The target was small ribosomal subunit protein uS2 from Actinomycetota.

Target sequence: MSVVTIKQLLEAGVHFGHRTQRWNPKMKPYIFGDRNGIHIIDLRQSLEKANEAAEFVKKEVAAGGTVMFVGTKKQVAGAIAEAAERASMPYVNYRWLGGMLTNFTTIQKRIFYMRELDRMQETGEFSGRPKKERLKLSREYDKLQRNLGGVADLKSIPNCLFIIDINVEATAVKEANRLGIPVIAVVDSNCDPTGVDIVIPGNDDAVRSAQLLAGVIAQAAIDGKQLVGKSDLEQMTEKDASSEPSDDAVVEA

Starting minibinder sequence: MSKYSDEEIDEAFFEHYDEIWEEFDELLKRVMKKKSVDELSEEEKRELFSKFWEKVIELFKELRR

Predicted structure:
Amino acid sequence: MSVVTIKQLLEAGVHFGHRTQRWNPKMKPYIFGDRNGIHIIDLRQSLEKANEAAEFVKKEVAAGGTVMFVGTKKQVAGAIAEAAERASMPYVNYRWLGGMLTNFTTIQKRIFYMRELDRMQETGEFSGRPKKERLKLSREYDKLQRNLGGVADLKSIPNCLFIIDINVEATAVKEANRLGIPVIAVVDSNCDPTGVDIVIPGNDDAVRSAQLLAGVIAQAAIDGKQLVGKSDLEQMTEKDASSEPSDDAVVEA
Amino acid sequence: MSKYSDEEIDEAFFEHYDEIWEEFDELLKRVMKKKSVDELSEEEKRELFSKFWEKVIELFKELRR
């Protein structure tokens, strides 16, 4: 029933923390020990917390919620985008703009403008403009796309965040905490876990660790999406067991 | 060749956690001749994992005897 195995966690290097002198003492409950000056993260906790996170994400998405994937460090950015795109979830993998959540109305206006620039390029409206103006608009679009491309379809504040490296993404954690948005994060031995609701202790530098753990969350979101197609009445009938649906049950497509 | 479920392997791994990590340290020193994992390339890390996992499976086989 586990979403990952110890073999997978070991192979991905999830257990390799940071040098012992760089640790955060609040991570002590998640550290098994050290070997050759590197903390070894307690994989029992990594496994348990990955399962907890997957269950939480599945439930949130099944209720129609959105998980935003966040990770801008070079080593994790690719894994974040790949996992989020596979799950059809929003992501930030280039730069977290201050106010992304706490000033979401302003961010929505920027997303709308990015979409307008994209439409103008597709319909050829740029070609009718002076050369200097075309270059300016193209540069502006490229900047918007890097920052906001992963949230192009975001209509409302996400229901939770999945974050890799909370030191790098400290602003995202603070904004989520201020708004009461649950935070799931991969937290390495050198990070302060304060503000994280579900701590997945693990390596936040290795490409393979990011791929594995973001993949777990993405799969949980995919599984949750499959449940969104059921009506509330159908779900209630399944919980009650052995009850037959009435002829007047409401089914919404 | 594994006759064990993933859950059985995970449980046995945690039952012998300290011993397994002692084998890891010995493997790193003896076979890889490196001071620390952070001195290894990604290919060397994969090789270390492969050799480490072989030792883990050997330990489990001995325990069943």
């Amino acid at each position: 029933m586990s979403v990952v195995t110890i073999k997978q966690l070991l192979e991905a290097g999830v257990h390799f923390g940071h040098r012992t002198q760089r640790w955060n003492p609040k991570m002590k409950p998640y550290i098994f020990g050290d070997r050759n000056g590197i903390h070894i993260i307690d994989l029992r906790q990594s496994l348990e917390k990955a399962n907890e996170a997957a269950e939480f994400v599945k439930k949130e998405v099944a209720a129609g919620g959105t998980v935003m994937f966040v990770g801008t460090k070079k080593q994790v950015a690719g894994a974040i985008a790949e996992a989020a795109e596979r799950a059809s979830m929003p992501y930030v993998n280039y730069r977290w703009l201050g106010g992304m959540l706490t000033n979401f109305t302003t961010i929505q206006k920027r997303i709308f403008y990015m979409r307008e620039l994209d439409r103008m390029q597709e319909t050829g409206e740029f070609s009718g403009r002076p050369k200097k103006e075309r270059l300016k608009l193209s540069r502006e679009y490229d900047k918007l796309q890097r920052n906001l491309g992963g949230v192009a379809d975001l209509k409302s504040i996400p229901n939770c965040l999945f974050i890799i490296d909370i030191n790098v993404e400290a602003t995202a954690v603070k904004e989520a905490n201020r708004l009461g948005i649950p935070v799931i994060a991969v937290v390495d031995s050198n990070c302060d876990p304060t503000g994280v609701d579900i701590v997945i202790p693990g390596n936040d530098d290795a490409v393979r660790s990011a791929q594995l753990l973001a993949g777990v969350i993405a799969q949980a979101a995919i599984d949750g999406k499959q449940l969104v197609g059921k009506s509330d009445l159908e779900q209630m009938t399944e919980k009650d067991a052995s009850s037959e649906p009435s002829d007047d049950a409401v089914v919404e497509a | 060749m594994s006759k064990y479920s993933d859950e059985e392997i995970d449980e046995a791994f945690f039952e012998h956690y300290d011993e397994i990590w002692e084998e890891f340290d010995e493997l790193l020193k003896r076979v890889m001749k490196k001071k620390s994992v952070d001195e290894l390339s990604e290919e060397e890390k994969r090789e270390l994992f492969s050799k480490f996992w072989e030792k883990v499976i050997e330990l489990f086989k001995e325990l069943r005897r």

Every structure and outcome described here was computed, and none came from a binding experiment.

The first mutant put leucine in place of the binder's Phe13 and methionine in place of Ser36. Phe13, in the first helix, had rested against the target's Ile6 and Leu10, while Ser36, in the loop, had only grazed target Arg19, Asn36 and Ile38. The pair scored below the starting design, which remained the running best. The mutant could not be placed reliably on the target. A smaller residue at 13 may have covered the hydrophobic patch less well, but either mutation could have been responsible.

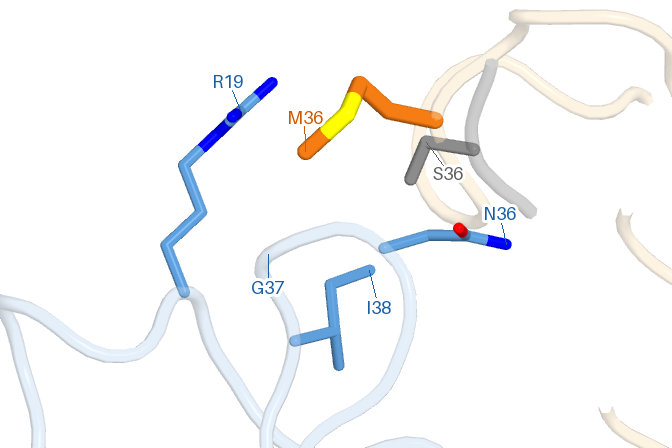
Methionine in place of Ser36 near target Arg19, Asn36, Gly37 and Ile38, with the old side chain gray, the new one orange and the target's residues blue. The close-ups each come from a single predicted structure, whose polar contacts are dashed; the description keeps to bonds found in a majority of the models.

Leucine was then tried in place of the binder's Phe14, which had packed against target Ile6 and Arg44 and made a backbone hydrogen bond to Arg44. The predicted effect was negative, and phenylalanine stayed. The position of the binder became uncertain. Leucine preserved the hydrophobic character, so its particular shape may have fitted poorly.

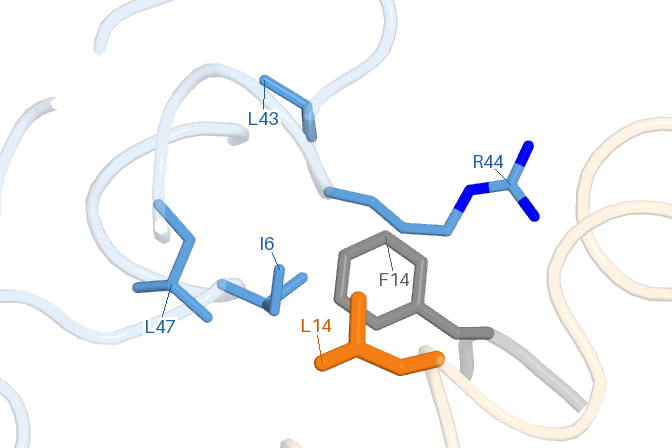
Leucine in place of Phe14, with target Ile6, Leu43, Arg44 and Leu47.

In the binder's second helix, leucine went in place of Phe49, whose ring had lain against target Lys7, Leu10 and Glu11. This mutation was predicted to be harmful and was dropped. No dependable model of the complex emerged. A broad ring can cover both a leucine and the aliphatic stems of charged neighbors, and the smaller side chain probably covered less.

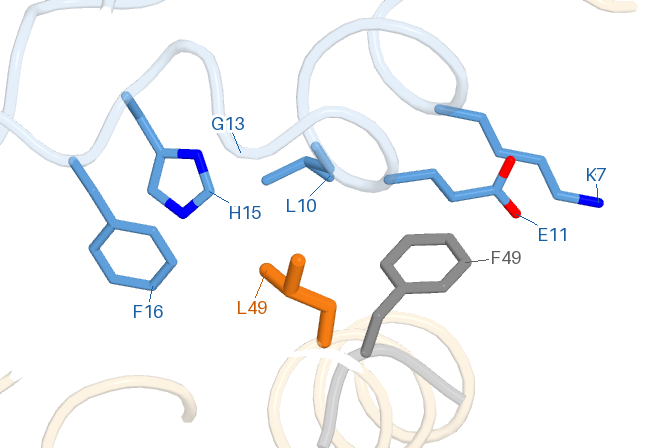
Leucine in place of Phe49, beside target Lys7, Leu10, Glu11, His15 and Phe16.

Another mutant combined phenylalanine in place of the binder's lightly touching Ser36 with glutamine in place of Arg46, a second-helix residue that had sat near the like charge of target Arg208. It scored above the starting design and became the running best. Phe36 packed against target Arg19, Asn36 and Gly37, Gln46 lay against Arg208, and the binder's Leu28 reached target Asn36. Added packing and relief of repulsion were both plausible causes, though their shares could not be separated.

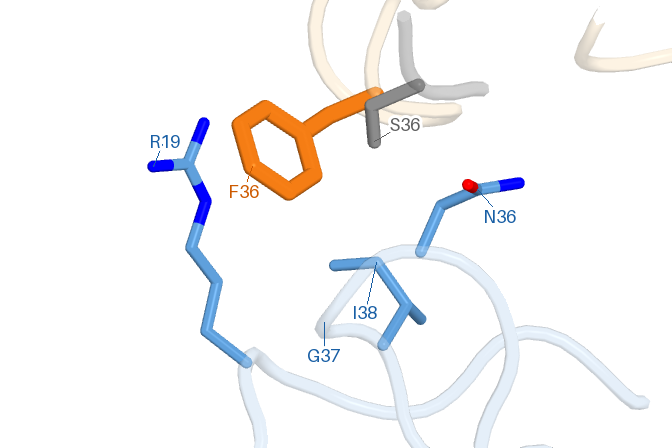
Phenylalanine in place of Ser36, with target Arg19, Asn36, Gly37 and Ile38.

Arginine was introduced in place of Glu39, a binder loop residue that had formed a salt bridge with target Arg19. The predicted effect was strongly negative, so glutamate was retained. The mutant had no trustworthy placement. Reversing the charge presumably turned an attraction to Arg19 into a repulsion.

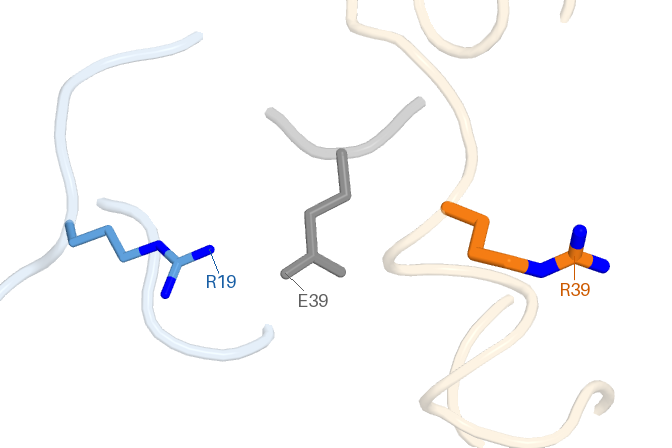
Arginine in place of Glu39 near target Arg19, with the mutant overlaid on the earlier design's pose.

Two mutations in the binder's first helix followed, isoleucine in place of Asp10 and tyrosine in place of Leu28. Asp10 had touched target Ile6 and hydrogen-bonded to its backbone, and Leu28 had touched target Asn36. The mutant scored far below the running best and was discarded. Its docking was uncertain. Isoleucine's side chain could not have kept the hydrogen bond, although the bulkier tyrosine may also have interfered.

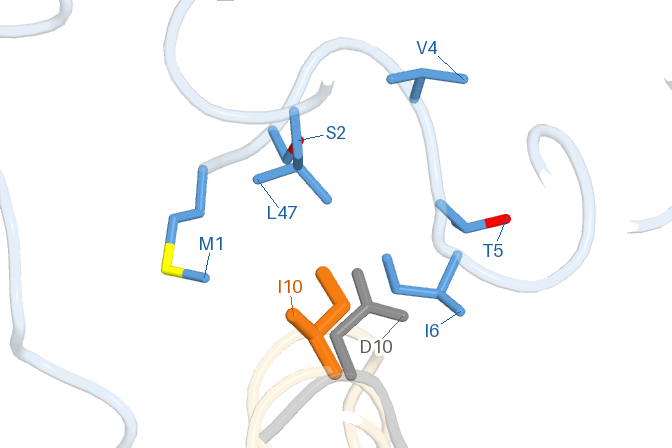
Isoleucine in place of Asp10, overlaid on the earlier design's pose, near target Val4, Thr5, Ile6 and Leu47.

Glycine in place of the binder's Asp10 altered the same contact with target Ile6, this time alone. It was predicted to be harmful, and aspartate was kept. Again the complex could not be modelled with confidence. Neither replacement offered a side-chain partner for the target's backbone, suggesting that this hydrogen bond mattered. Glycine may also have loosened the helix.

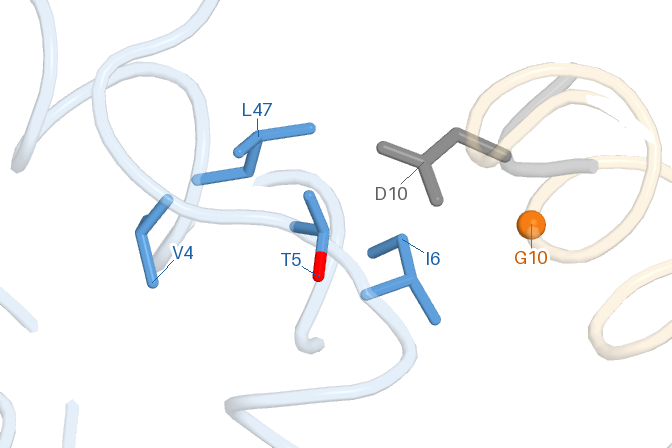
Glycine in place of Asp10, with target Val4, Thr5, Ile6 and Leu47.

The binder's loop next received arginine in place of Lys35, which had no lasting contact in the running best, and isoleucine in place of Val37, which had packed against target Phe16. Together they had a positive predicted effect, and both were carried forward. Ile37 reached target Ile38 as well as Phe16, whereas the new arginine only brushed target Asn36. The binder's Leu28 shifted from target Asn36 to target Arg35. Isoleucine's extra carbon may have filled the hydrophobic site better, but it was not tested alone.

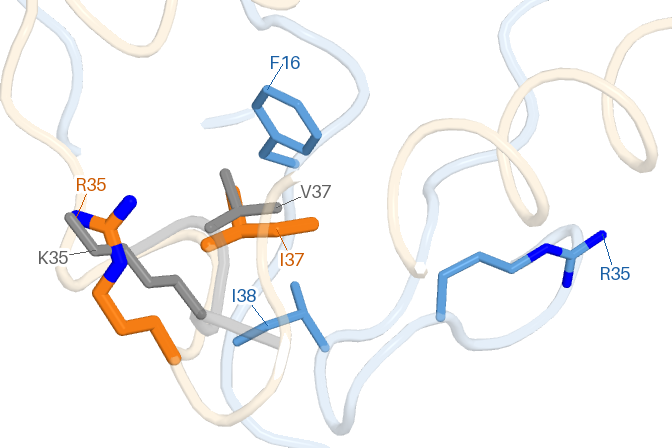
Isoleucine in place of Val37 and arginine in place of Lys35, with target Phe16, Arg35 and Ile38.

Serine was put in place of Met32, a residue late in the binder's first helix that had scarcely met target Asn36. The mutation was predicted to be helpful and joined the running best. Ser32 formed a hydrogen bond to Asn36, and the binder's Leu28 regained its contact with that residue. A small hydroxyl group appeared to suit the polar amide better than a long, nonpolar side chain did.

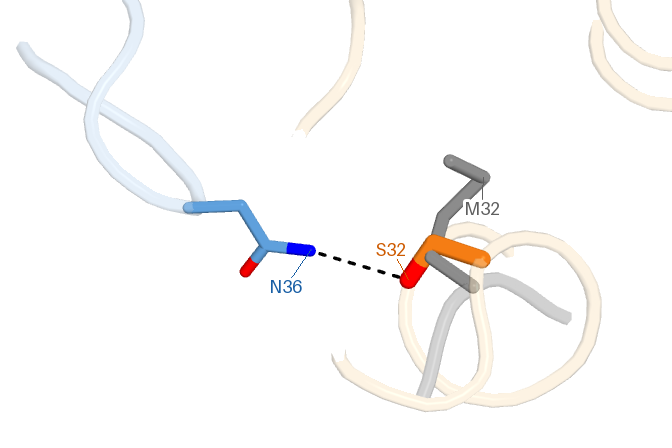
Serine in place of Met32, beside target Asn36.

The binder's Phe49, still lying against target Lys7, Leu10 and Glu11, was revisited with asparagine in its place. This mutant scored below the running best and was set aside. Asn49 hydrogen-bonded to target His15 and the backbone of Leu10 and touched Leu10 and Phe16, while the binder's Phe24 reached target Arg35. However, the packing of position 49 against Lys7 and Glu11 was gone. As with leucine, losing the ring seemed costly, and new hydrogen bonds did not compensate.

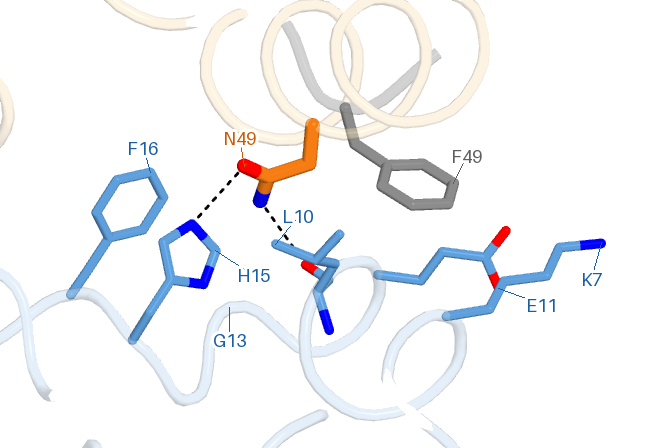
Asparagine in place of Phe49, with target Lys7, Leu10, Glu11, His15 and Phe16.

Near the start of the binder, threonine went in place of Glu7, which had made only glancing contact with target Met1. The mutation was predicted to be harmless but offered no clear gain, so it was not adopted. Thr7 had no persistent partner, consistent with a position that contributed little to the interface.

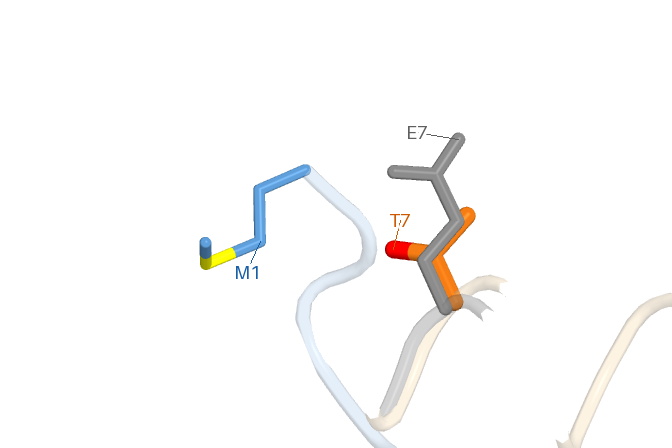
Threonine in place of Glu7, near target Met1.

Lysine in place of the binder's Phe36 was paired with alanine in place of Val56. Phe36 had covered target Arg19, Asn36 and Gly37, whereas Val56, in the second helix, had no regular target contact. The predicted effect was negative, and neither was kept. Lys36 lost the ring's packing and brought a positive charge close to Arg19, although the binder's Phe24 and Lys45 gained contacts with target Arg35 and Phe16, respectively. Repulsion and lost packing were likely causes, but Ala56, also away from the target, might have weakened the binder's fold.

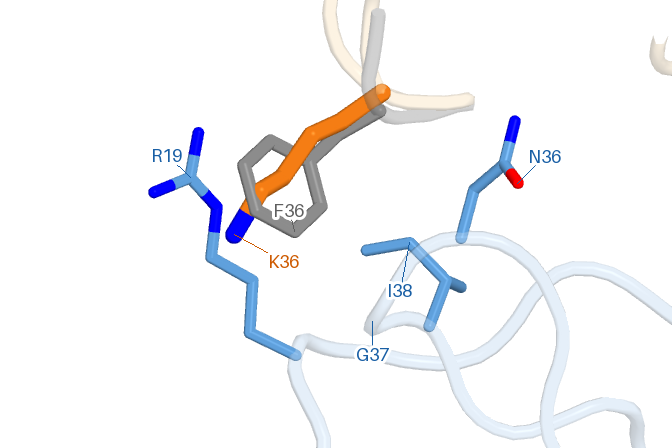
Lysine in place of Phe36, with target Arg19, Asn36, Gly37 and Ile38.

Isoleucine was tried in place of the binder's Phe14, which by then touched target Ile6, Leu43, Arg44 and Leu47 and retained its backbone hydrogen bond to Arg44. The mutant scored above the running best and replaced it. Ile14 kept only the packing against Ile6 and Arg44, while the binder's Tyr17 gained contact with Arg44. The ring was therefore dispensable. Isoleucine branches closer to the backbone than leucine and may have fitted better, although leucine had been tested in an earlier design.

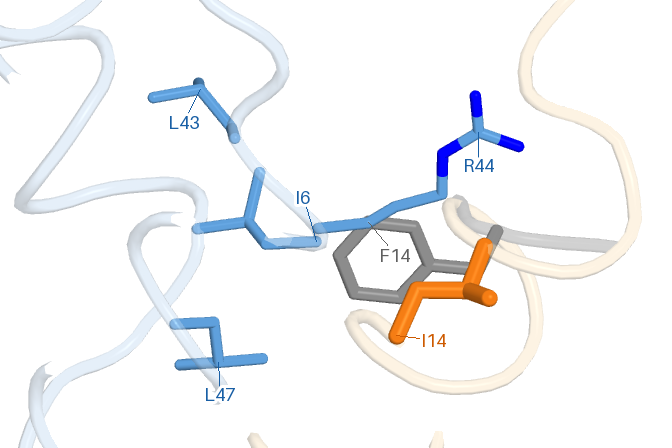
Isoleucine in place of Phe14, with target Ile6, Leu43, Arg44 and Leu47.

A triple mutant placed arginine in place of the binder's Glu11, leucine in place of Glu23 and phenylalanine in place of Leu59. None of these helical residues had been in sustained contact with the target. The predicted effect was positive, and all three entered the running best. The new side chains also stayed off the interface. The binder's Ile37 gained packing and a backbone hydrogen bond with target Asn36 but left Ile38, while its Leu28 and Ser32 lost their contacts with Asn36. These shifts did not clearly explain the gain, and no single mutation could be credited.

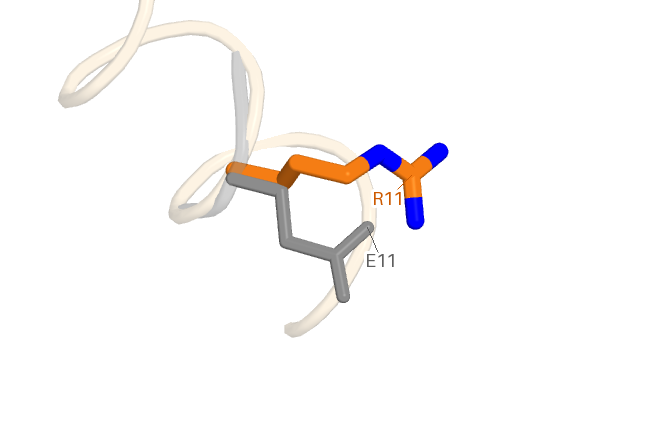
Arginine in place of the binder's Glu11, with no target residue near enough to be drawn.

Phenylalanine was then put in place of Val31, a residue of the binder's first helix that had just skimmed target Asn36. The mutant scored about level with the running best, and valine stayed. Phe31 found no stable contact. The binder's Leu28 and Ser32 returned to target Asn36, and Ile37 moved from Asn36 back to Ile38, suggesting that the two arrangements were of similar value.

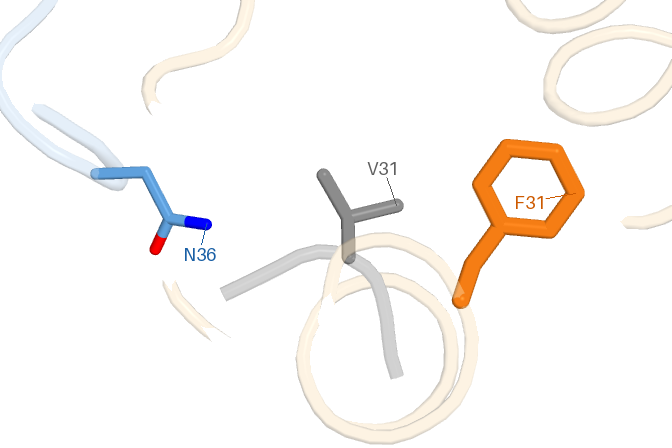
Phenylalanine in place of Val31, near target Asn36.

Glutamate in place of the binder's Asp6 was combined with histidine in place of Phe52. Asp6, in the first helix, had rested on target Thr5, and Phe52, in the second, on target Leu10. The combination was predicted to be very harmful and was rejected. No reliable docked arrangement was found. A more polar ring may have suited Leu10 poorly, though the longer acid at position 6 could also have contributed.

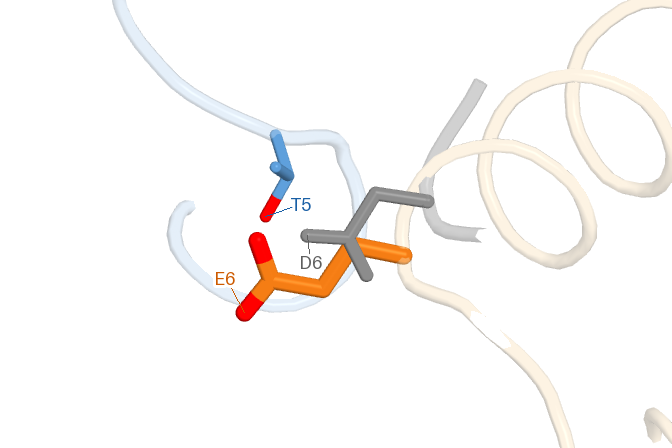
Glutamate in place of Asp6, beside target Thr5.

The best design overall was thus the triple mutant, which with its inherited mutations differed from the start by Arg11, Ile14, Leu23, Ser32, Arg35, Phe36, Ile37, Gln46 and Phe59. It scored far above the starting design, and its interface was predicted with confidence.

Final sequence: MSKYSDEEIDRAFIEHYDEIWELFDELLKRVSKKRFIDELSEEEKQELFSKFWEKVIEFFKELRR

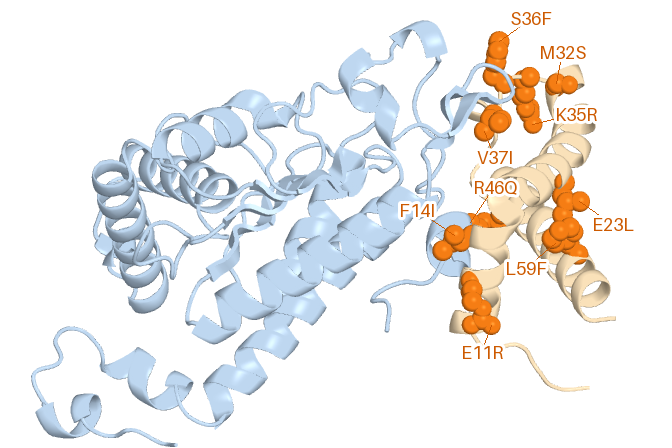
The whole final complex, with the target pale blue, the binder pale orange and the side chains that differ from the start as orange spheres.

Taken together, the predictions favored hydrophobic cover for the target's Ile6, Leu10 and their neighbors. The binder supplied it through Phe13, Ile14, Trp21, Phe49, Phe52 and Trp53, with the clearest support for an aromatic ring at 49 and isoleucine at 14. Binder Asp10 and Tyr17 added hydrogen bonds to the target's backbone at Ile6 and Leu43, although Tyr17, like Trp21 and Trp53, was never varied.

Around the target's arginines, the predictions favored acidic or neutral partners. Binder Asp38 and Glu39 formed salt bridges with Arg19, Phe36 packed against it, Asp25 paired with target Arg35, and Gln46 lay against Arg208. Hydrophobic binder residues Phe24 and Ile37 covered target Phe16, and a small polar residue was favored at 32, though its hydrogen bond did not persist. The changes to avoid, on these predictions, were positive charge near target Arg19, loss of the hydrogen-bonding side chain at binder position 10, leucine at 14, and smaller or more polar replacements for the rings over target Leu10.